Substitutions in a minibinder against an Escherichia coli family 2 glycosyl transferase

The target was a family 2 glycosyl transferase from Escherichia coli, with this sequence: MIIITVVKNDPDGLLKTYNSVISEIGSGLKCSRWIIKLSSDADVSLKKIINLPDYCHVYTDYDKGIYSAFNQAISKIPSSHENEYVMFLNAGDEIINGQEINKLLDLQRDNIDIFIACAKIQGKEKIIYPISSLIGVGGLNFCHQSILYRVKILKEIPFPEKYKIAGDYAHYLKIQDRDKIICTLIISTFSLDGLSGRSVYKTRLENFKAGFEHNGIREIFNFVKMIIIRVLDKI

The minibinder began with this sequence: MASKLYKASDSGPGREVNLKIVMLFLIEFLKDEGITSVSYEELEKKAEEIMKKNPKQKILVNEELSEYADKIVEEYKKKH

Here is the predicted structure of the unmutated complex.
């Protein structure tokens, strides 16, 4: 597998992610590349990391936001790795259960474009389950850090760079009909203080906007369905 | 822990495992939305509807989360 980390001036967050990656690879996670994408040569995110292993590849280039940075990092993946899977692991997030990830990717990788797994909130007993792919309500409980994407798919269908928060959900709407497995394996942890964790509830509104842009009137029906469920709960 | 691959359209024991996993997902979703009035019967019917609408959807389940799903679904049944 390949790990992509996009970071902007977050040495504490990147150190936390680094420690998790080193620990899981040291425990046998099969990782061919870890791509760290920086937006500026002045970025201080690596300041607390003494040694970068040979599987770690640092790229610096100007970008217009996180989804531009993801697309730039994806472009650095050699064509020989297009059948491998990417995990997006933001600075401050952690990878876990690397041995189980190995088993997951070995059993099903040949015909599967997307693995949708679970994530855990750091310091809490809360698990984020991949329910949004089943309910059809735009982006609710969507967790980008719990998805493994085939490199080939990411190169064919780049992230939409117009979004600030919902570009991952907007991207998923374009790829959701690909061959996928939903699994209950927890593969990542994230902090509510991190970019993705802080935006979980606020992301719901931006995900609705992205879903409306993609689905049109169907997104209104999905949103109205949720209102009806809440009204019935009060009855 | 051994993992097993189930399709939403599976029958027999695989169907029961899938149903409980989808019910776990729904329970956590209802909790996040602050919805408390959905009965066990309504939850089960909704989970079955989701599986019917997604017959080709593959779910890979490990034993630990299958056991957790059983626990959470049983607790929901007692309360609702």
């Amino acid at each position: 597998m390949i790990i992509i980390t996009v970071v902007k001036n977050d040495p504490d967050g990147l150190l936390k992610t680094y420690n998790s990656v080193i620990s899981e690879i040291g425990s046998g996670l099969k990782c061919s590349r870890w791509i760290i994408k920086l937006s500026s040569d002045a970025d201080v995110s690596l300041k607390k990391i003494i040694n970068l292993p040979d599987y770690c590849h640092v790229y610096t280039d100007y970008d217009k936001g996180i989804y531009s940075a993801f697309n730039q990092a994806i472009s650095k993946i050699p064509s020989s790795h297009e059948n491998e899977y990417v995990m997006f692991l933001n600075a401050g997030d952690e990878i876990i259960n690397g041995q189980e990830i190995n088993k997951l990717l070995d059993l099903q990788r040949d015909n599967i474009d997307i693995f949708i797994a679970c994530a855990k909130i750091q310091g809490k007993e809360k698990i984020i389950y991949p329910i949004s792919s089943l309910i059809g309500v735009g982006g609710l409980n969507f967790c980008h850090q719990s998805i493994l994407y085939r490199v080939k798919i990411l190169k064919e269908i780049p992230f939409p760079e117009k979004y600030k928060i919902a570009g991952d959900y907007a991207h998923y709407l374009k790829i959701q009909d690909r061959d996928k497995i939903i699994c209950t394996l927890i593969i990542s942890t994230f902090s509510l203080d991190g970019l993705s964790g802080r935006s979980v509830y606020k992301t719901r509104l931006e995900n609705f906007k992205a879903g409306f842009e993609h689905n049109g009137i169907r997104e209104i029906f999905n949103f109205v369905k949720m209102i009806i469920i809440r009204v019935l709960d009060k009855i | 822990m051994a993992s097993k691959l189930y399709k939403a359209s599976d029958s027999g024991p695989g169907r029961e495992v899938n149903l409980k996993i989808v019910m776990l997902f729904l329970i956590e979703f209802l909790k996040d939305e602050g919805i408390t009035s959905v009965s066990y019967e309504e939850l089960e019917k909704k989970a079955e509807e989701i599986m019917k609408k997604n017959p080709k959807q593959k779910i890979l389940v490990n034993e630990e989360l299958s056991e957790y799903a059983d626990k959470i679904v049983e607790e929901y049944k007692k309360k609702h």

Every structure and outcome here was predicted by computer, and none was measured.

The first trial changed leucine 26 to glutamine, isoleucine 50 to tyrosine and valine 61 to serine, and predicted affinity decreased sharply. In the parent, meaning the best design so far, Leu26 in the first helix rested on target Ile131, and Ile50 in the second helix on target Leu134 and Ile135. Val61, in the second strand, only grazed target Thr184. The variant could not be placed reliably. A polar group and a bulky ring may have suited that hydrophobic patch poorly, but no substitution was isolated.

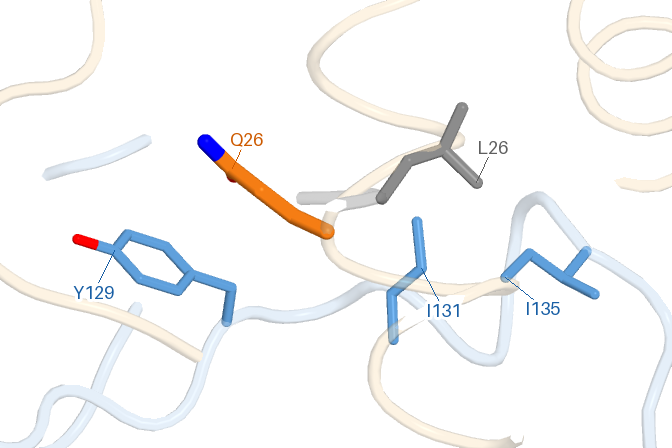
Leucine 26 to glutamine is overlaid on the parent's pose, with the old side chain gray, the new one orange, and target Tyr129, Ile131 and Ile135 blue. The close-ups each come from a single predicted structure, whose polar contacts are dashed; some don't hold up in repeat predictions, and the text doesn't count them.

The second trial, leucine 24 to isoleucine, left the prediction about the same. From the first helix, either side chain lay against target Tyr129, so the ring apparently accepted either isomer. The parent was kept.

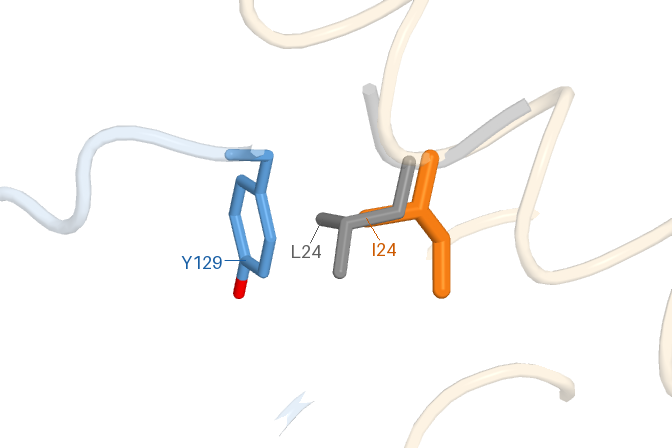
Leucine 24 to isoleucine is shown beside target Tyr129.

In the third trial, valine 61 to tyrosine came out level with the parent. Despite its size, tyrosine only brushed target Thr184, as valine had, which suggested that little depended on this side chain. Valine stayed.

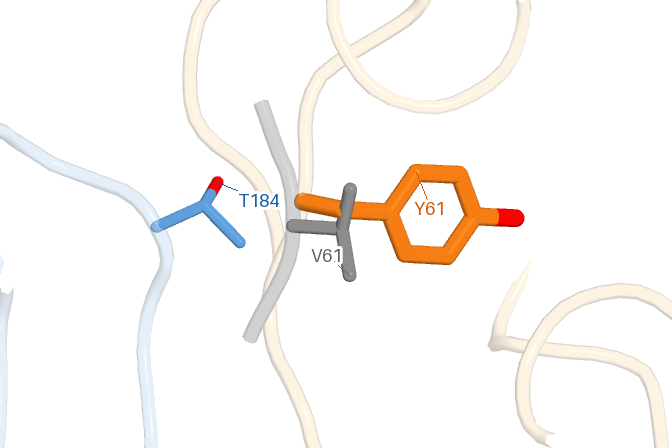
Valine 61 to tyrosine is shown with target Thr184.

The fourth trial changed asparagine 62 to glycine, which was computed to be strongly unfavorable. Asparagine, in the second strand, had made only glancing contact with target Thr184 and Leu185, too little to explain the loss, and the variant had no dependable pose. Glycine's flexibility may have loosened the strand.

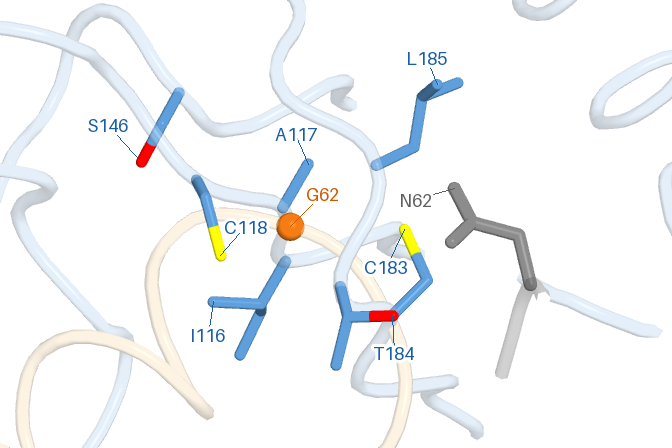
Asparagine 62 to glycine is overlaid on the parent's pose near target Cys183, Thr184 and Leu185.

The fifth trial changed asparagine 62 to threonine, and predicted affinity increased. Where asparagine had hardly reached the target, threonine hydrogen-bonded to its Thr184, through the backbone as well, and leaned on its Leu185. Binder Ile59 also settled against target Ile182. Threonine is branched near the backbone and, unlike glycine, favors strands, so it plausibly steadied this segment while supplying a hydroxyl. This variant became the parent.

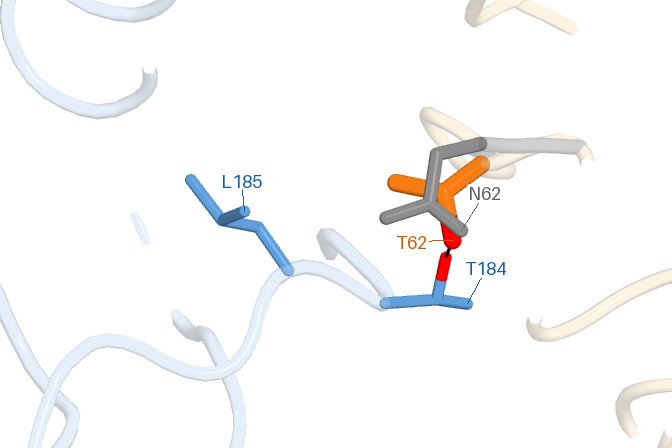
Asparagine 62 to threonine is shown with target Thr184 and Leu185.

The sixth trial combined leucine 24 to arginine, leucine 26 to valine and leucine 60 to valine, and came out far behind in the prediction. Arg24 still lay on target Tyr129 and added a hydrogen bond to it, while Val60 kept the strand's backbone bonds and touched more hydrophobic surface. The shorter Val26, however, nearly lost target Ile131, and hydrogen bonds to target Asn141 and Lys180 disappeared elsewhere. Weaker packing at binder position 26 was a plausible cause, though an unproven one.

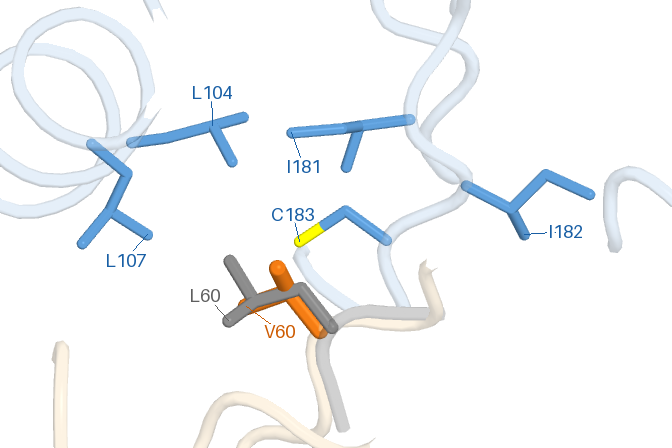
Leucine 60 to valine is shown among target Leu104, Leu107, Ile181, Ile182 and Cys183.

The seventh trial, lysine 46 to glutamine, made no clear difference to predicted affinity. Lysine in the binder's second helix had sat near the similarly charged target Lys225, which neutral glutamine only skimmed. Any repulsion had apparently cost little, and the parent was retained.

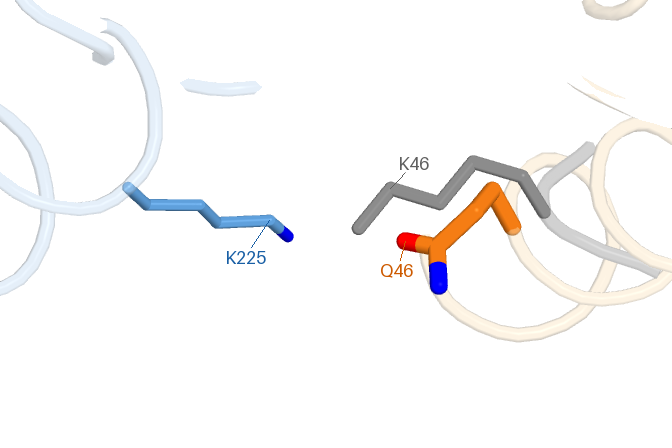
Lysine 46 to glutamine is shown near target Lys225.

In the eighth trial, leucine 60 to serine was computed to be roughly neutral. Serine, like leucine, touched target Cys183 and paired backbone to backbone with target Ile182 and Thr184. Such strand pairing needs no large side chain, which probably explained the tolerance. Leucine stayed.

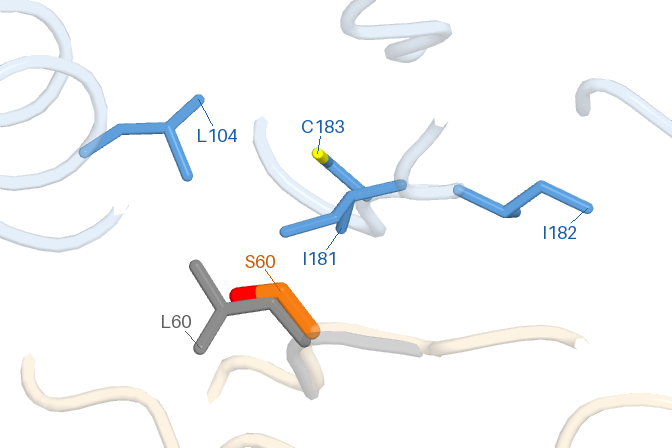
Leucine 60 to serine is shown with target Leu104, Ile181, Ile182 and Cys183.

The ninth trial changed phenylalanine 25 to isoleucine, phenylalanine 29 to leucine and threonine 36 to methionine, a set heavily disfavored by the calculation. In the parent's first helix, Phe25 had covered target Tyr129, Pro130, Ile131 and Leu134, while Phe29 reached target Ile131, Leu140 and Met226. Thr36, in the following loop, had bonded through its backbone to target Asp233. No trustworthy pose emerged for the variant. Smaller side chains probably could not fill the space the rings had occupied, although the individual effects could not be separated.

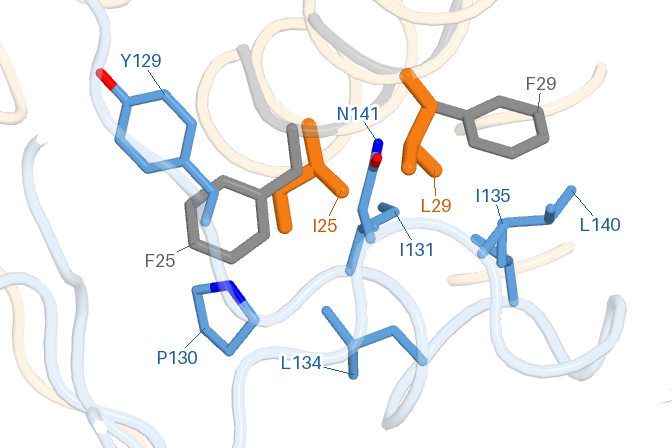
Phenylalanine 25 to isoleucine and phenylalanine 29 to leucine are overlaid on the parent's pose near target Tyr129, Pro130, Ile131, Leu134 and Leu140.

With serine 37 to glycine, the tenth trial, predicted affinity held about steady. The binder's loop lost the hydrogen bonds that Ser37 and Thr36 had made to target Asp233. Those bonds seemed to contribute little, perhaps because water could replace them. The parent stood.

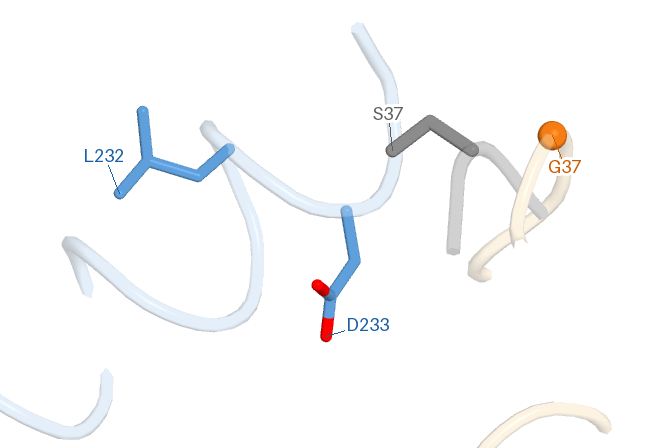
Serine 37 to glycine is shown beside target Leu232 and Asp233.

The eleventh trial, leucine 65 to methionine, came out ahead in the prediction. From the binder's third helix, both side chains touched target Tyr129 and Thr184, so the partners alone did not explain the gain. The longer, more flexible methionine may have fitted between them more comfortably. Elsewhere, binder Phe29 reached target Val137, and binder Gln57 lost a hydrogen bond to target Lys180. Met65 was carried forward alongside Thr62.

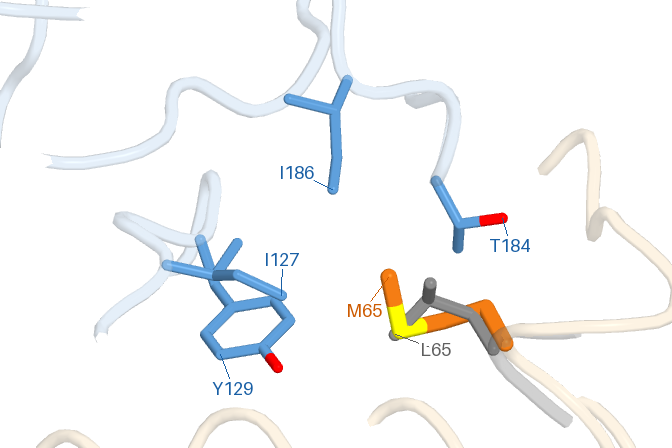
Leucine 65 to methionine is shown among target Ile127, Tyr129, Thr184 and Ile186.

The twelfth trial repeated lysine 46 to glutamine on the new parent, and the prediction scarcely moved. The like-charge pairing with target Lys225 vanished, but glutamine found no lasting partner, and binder Glu33 lost its salt bridge to target Arg204. The substitution was not kept.

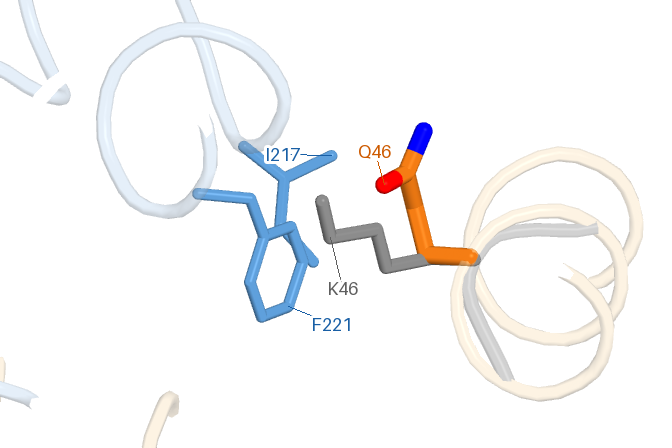
Lysine 46 to glutamine is shown with target Ile217 and Phe221, the parent overlaid on the variant's pose.

The thirteenth trial joined lysine 46 to glutamine with leucine 60 to glutamate and glutamate 67 to lysine, and was computed to be about even with the parent. Neither Gln46 nor the third helix's position 67 held on to the target. Glu60 preserved the backbone pairing and touched target Leu104, though binder Thr62 lost a hydrogen bond to target Thr184. In this company, even a charge seemed acceptable at position 60. The parent was unchanged.

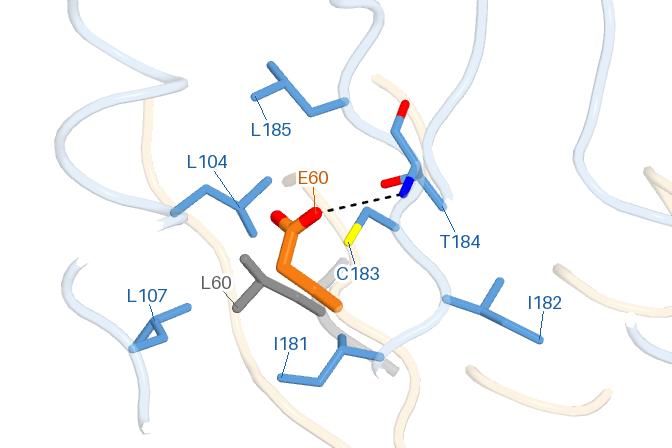
Leucine 60 to glutamate is shown with target Leu104, Ile182, Cys183 and Thr184.

The fourteenth trial changed alanine 2 to serine, asparagine 18 to tyrosine and lysine 46 to methionine, and the calculation favored the set. None of the new residues, in the opening loop, first helix and second helix respectively, made lasting contact with the target. The charge near target Lys225 was gone, but removing it with glutamine had not helped. Elsewhere, binder Glu28 gained a salt bridge to target Lys126 and binder Val61 met target Thr184, while some packing on target Ile181 and Leu185 was lost. The benefit may have been indirect, and no single substitution could be credited. All three entered the parent.

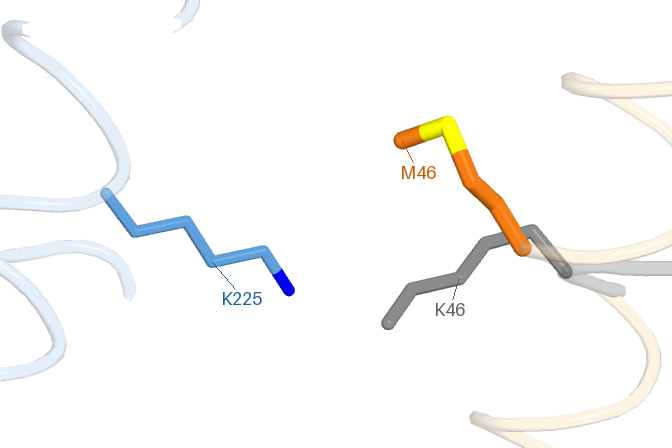
Lysine 46 to methionine is shown near target Lys225.

In the fifteenth trial, glutamate 33 to tryptophan was expected neither to help nor to hurt. Glutamate, late in the first helix, had formed salt bridges with target Arg204 and Arg230. Tryptophan gave these up, kept contact with target Met226, and added packing on target Leu140 and a backbone hydrogen bond to target Arg230. The new contacts may have offset the lost ones, and glutamate stayed.

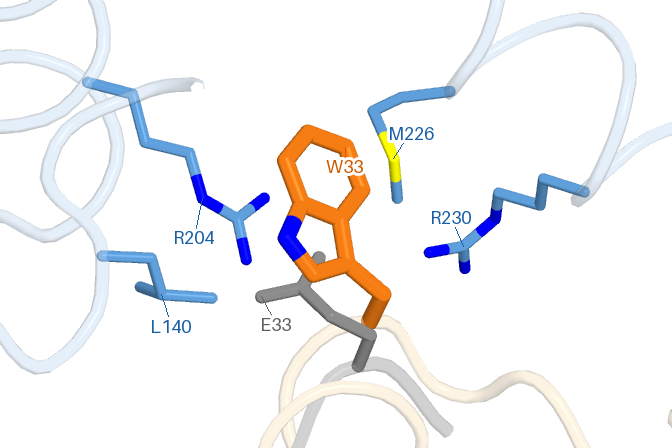
Glutamate 33 to tryptophan is shown among target Leu140, Arg204, Met226 and Arg230.

The sixteenth trial changed leucine 5 to phenylalanine, aspartate 32 to glutamate and leucine 60 to serine, and predicted affinity decreased greatly. The binder took a different pose, in which none of these positions engaged the target steadily. Gone were the first strand's contact from Leu5 to target Ile181, the links from Asp32 to target Lys126 and Asn141, and the backbone pairing at position 60. Since Ser60 alone had been tolerated in an earlier parent, the larger side chains at 5 and 32, or the combination, seemed likelier causes.

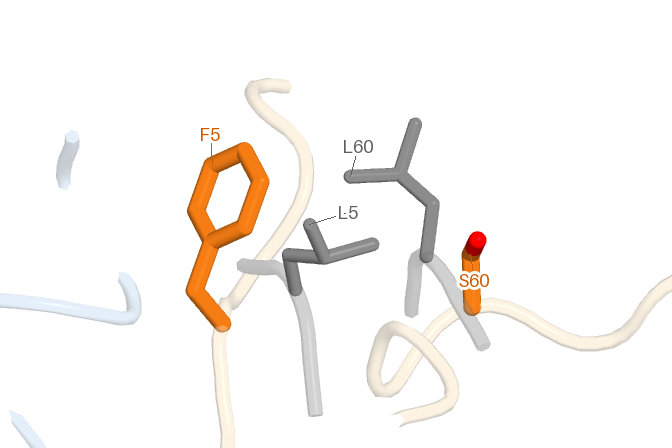
Leucine 60 to serine and leucine 5 to phenylalanine are shown with the parent overlaid on the variant's pose, and no target residue near enough to draw.

The seventeenth trial, threonine 36 to lysine, came out level in the prediction. Both residues bonded to target Asp233 through the loop's backbone, so the side chain appeared to matter little. Threonine was retained.

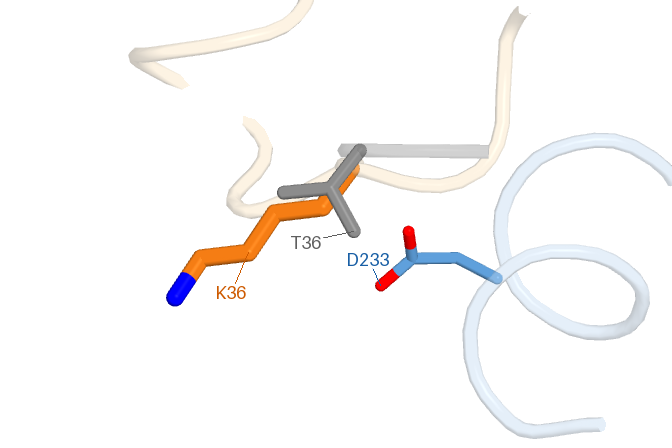
Threonine 36 to lysine is shown beside target Asp233.

The eighteenth trial, glutamine 57 to valine, was expected to hurt binding. From the loop before the second strand, glutamine had hydrogen-bonded to target Lys180, including its backbone, and lain against both it and target Ile182. Valine kept only the Ile182 contact, presumably because it was too short to reach farther and had no polar group to offer.

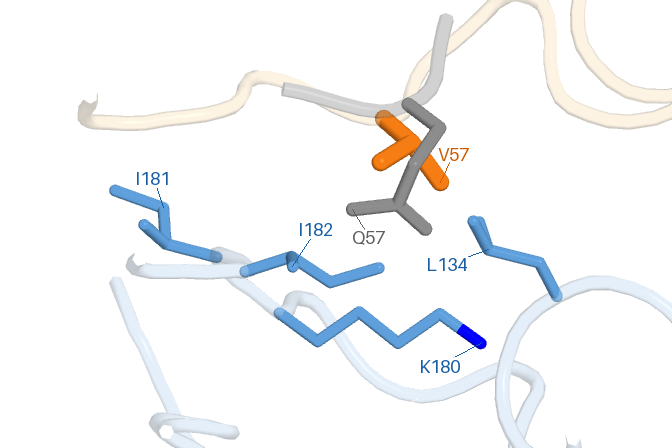
Glutamine 57 to valine is shown with target Leu134, Lys180, Ile181 and Ile182.

The best design overall was thus the one from the fourteenth trial, carrying Ser2, Tyr18, Met46, Thr62 and Met65. It came out far ahead of the starting design in the prediction, and had this sequence: MSSKLYKASDSGPGREVYLKIVMLFLIEFLKDEGITSVSYEELEKMAEEIMKKNPKQKILVTEEMSEYADKIVEEYKKKH

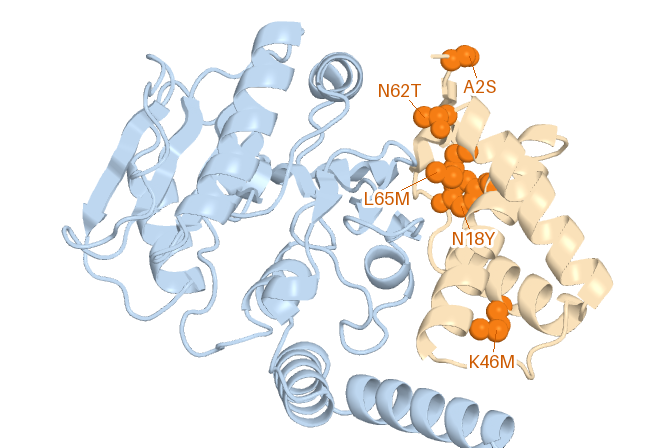
The final complex is shown with the target pale blue, the binder pale orange and the side chains that differ from the start as orange spheres.

Taken together, the predictions favored a binder that covered the target's hydrophobic patch around Tyr129, Ile131 and Leu134 and paired a strand with its Ile182 to Thr184. On the patch, that meant retaining the binder's aromatic Phe25 and Phe29 and aliphatic Leu26 and Ile50, although these were changed only in groups. In and around the strand, single substitutions supported a long polar glutamine at 57, a strand-forming threonine at 62 and a flexible, hydrophobic methionine at 65. Ser2, Tyr18 and Met46 were favored as a set, while binder positions 24, 33, 36, 37, 60 and 61 each tolerated some change. The calculations argued against glycine at 62, valine at 57, and combinations that shrank the side chains on the patch, made them more polar, or enlarged binder Leu5 and Asp32.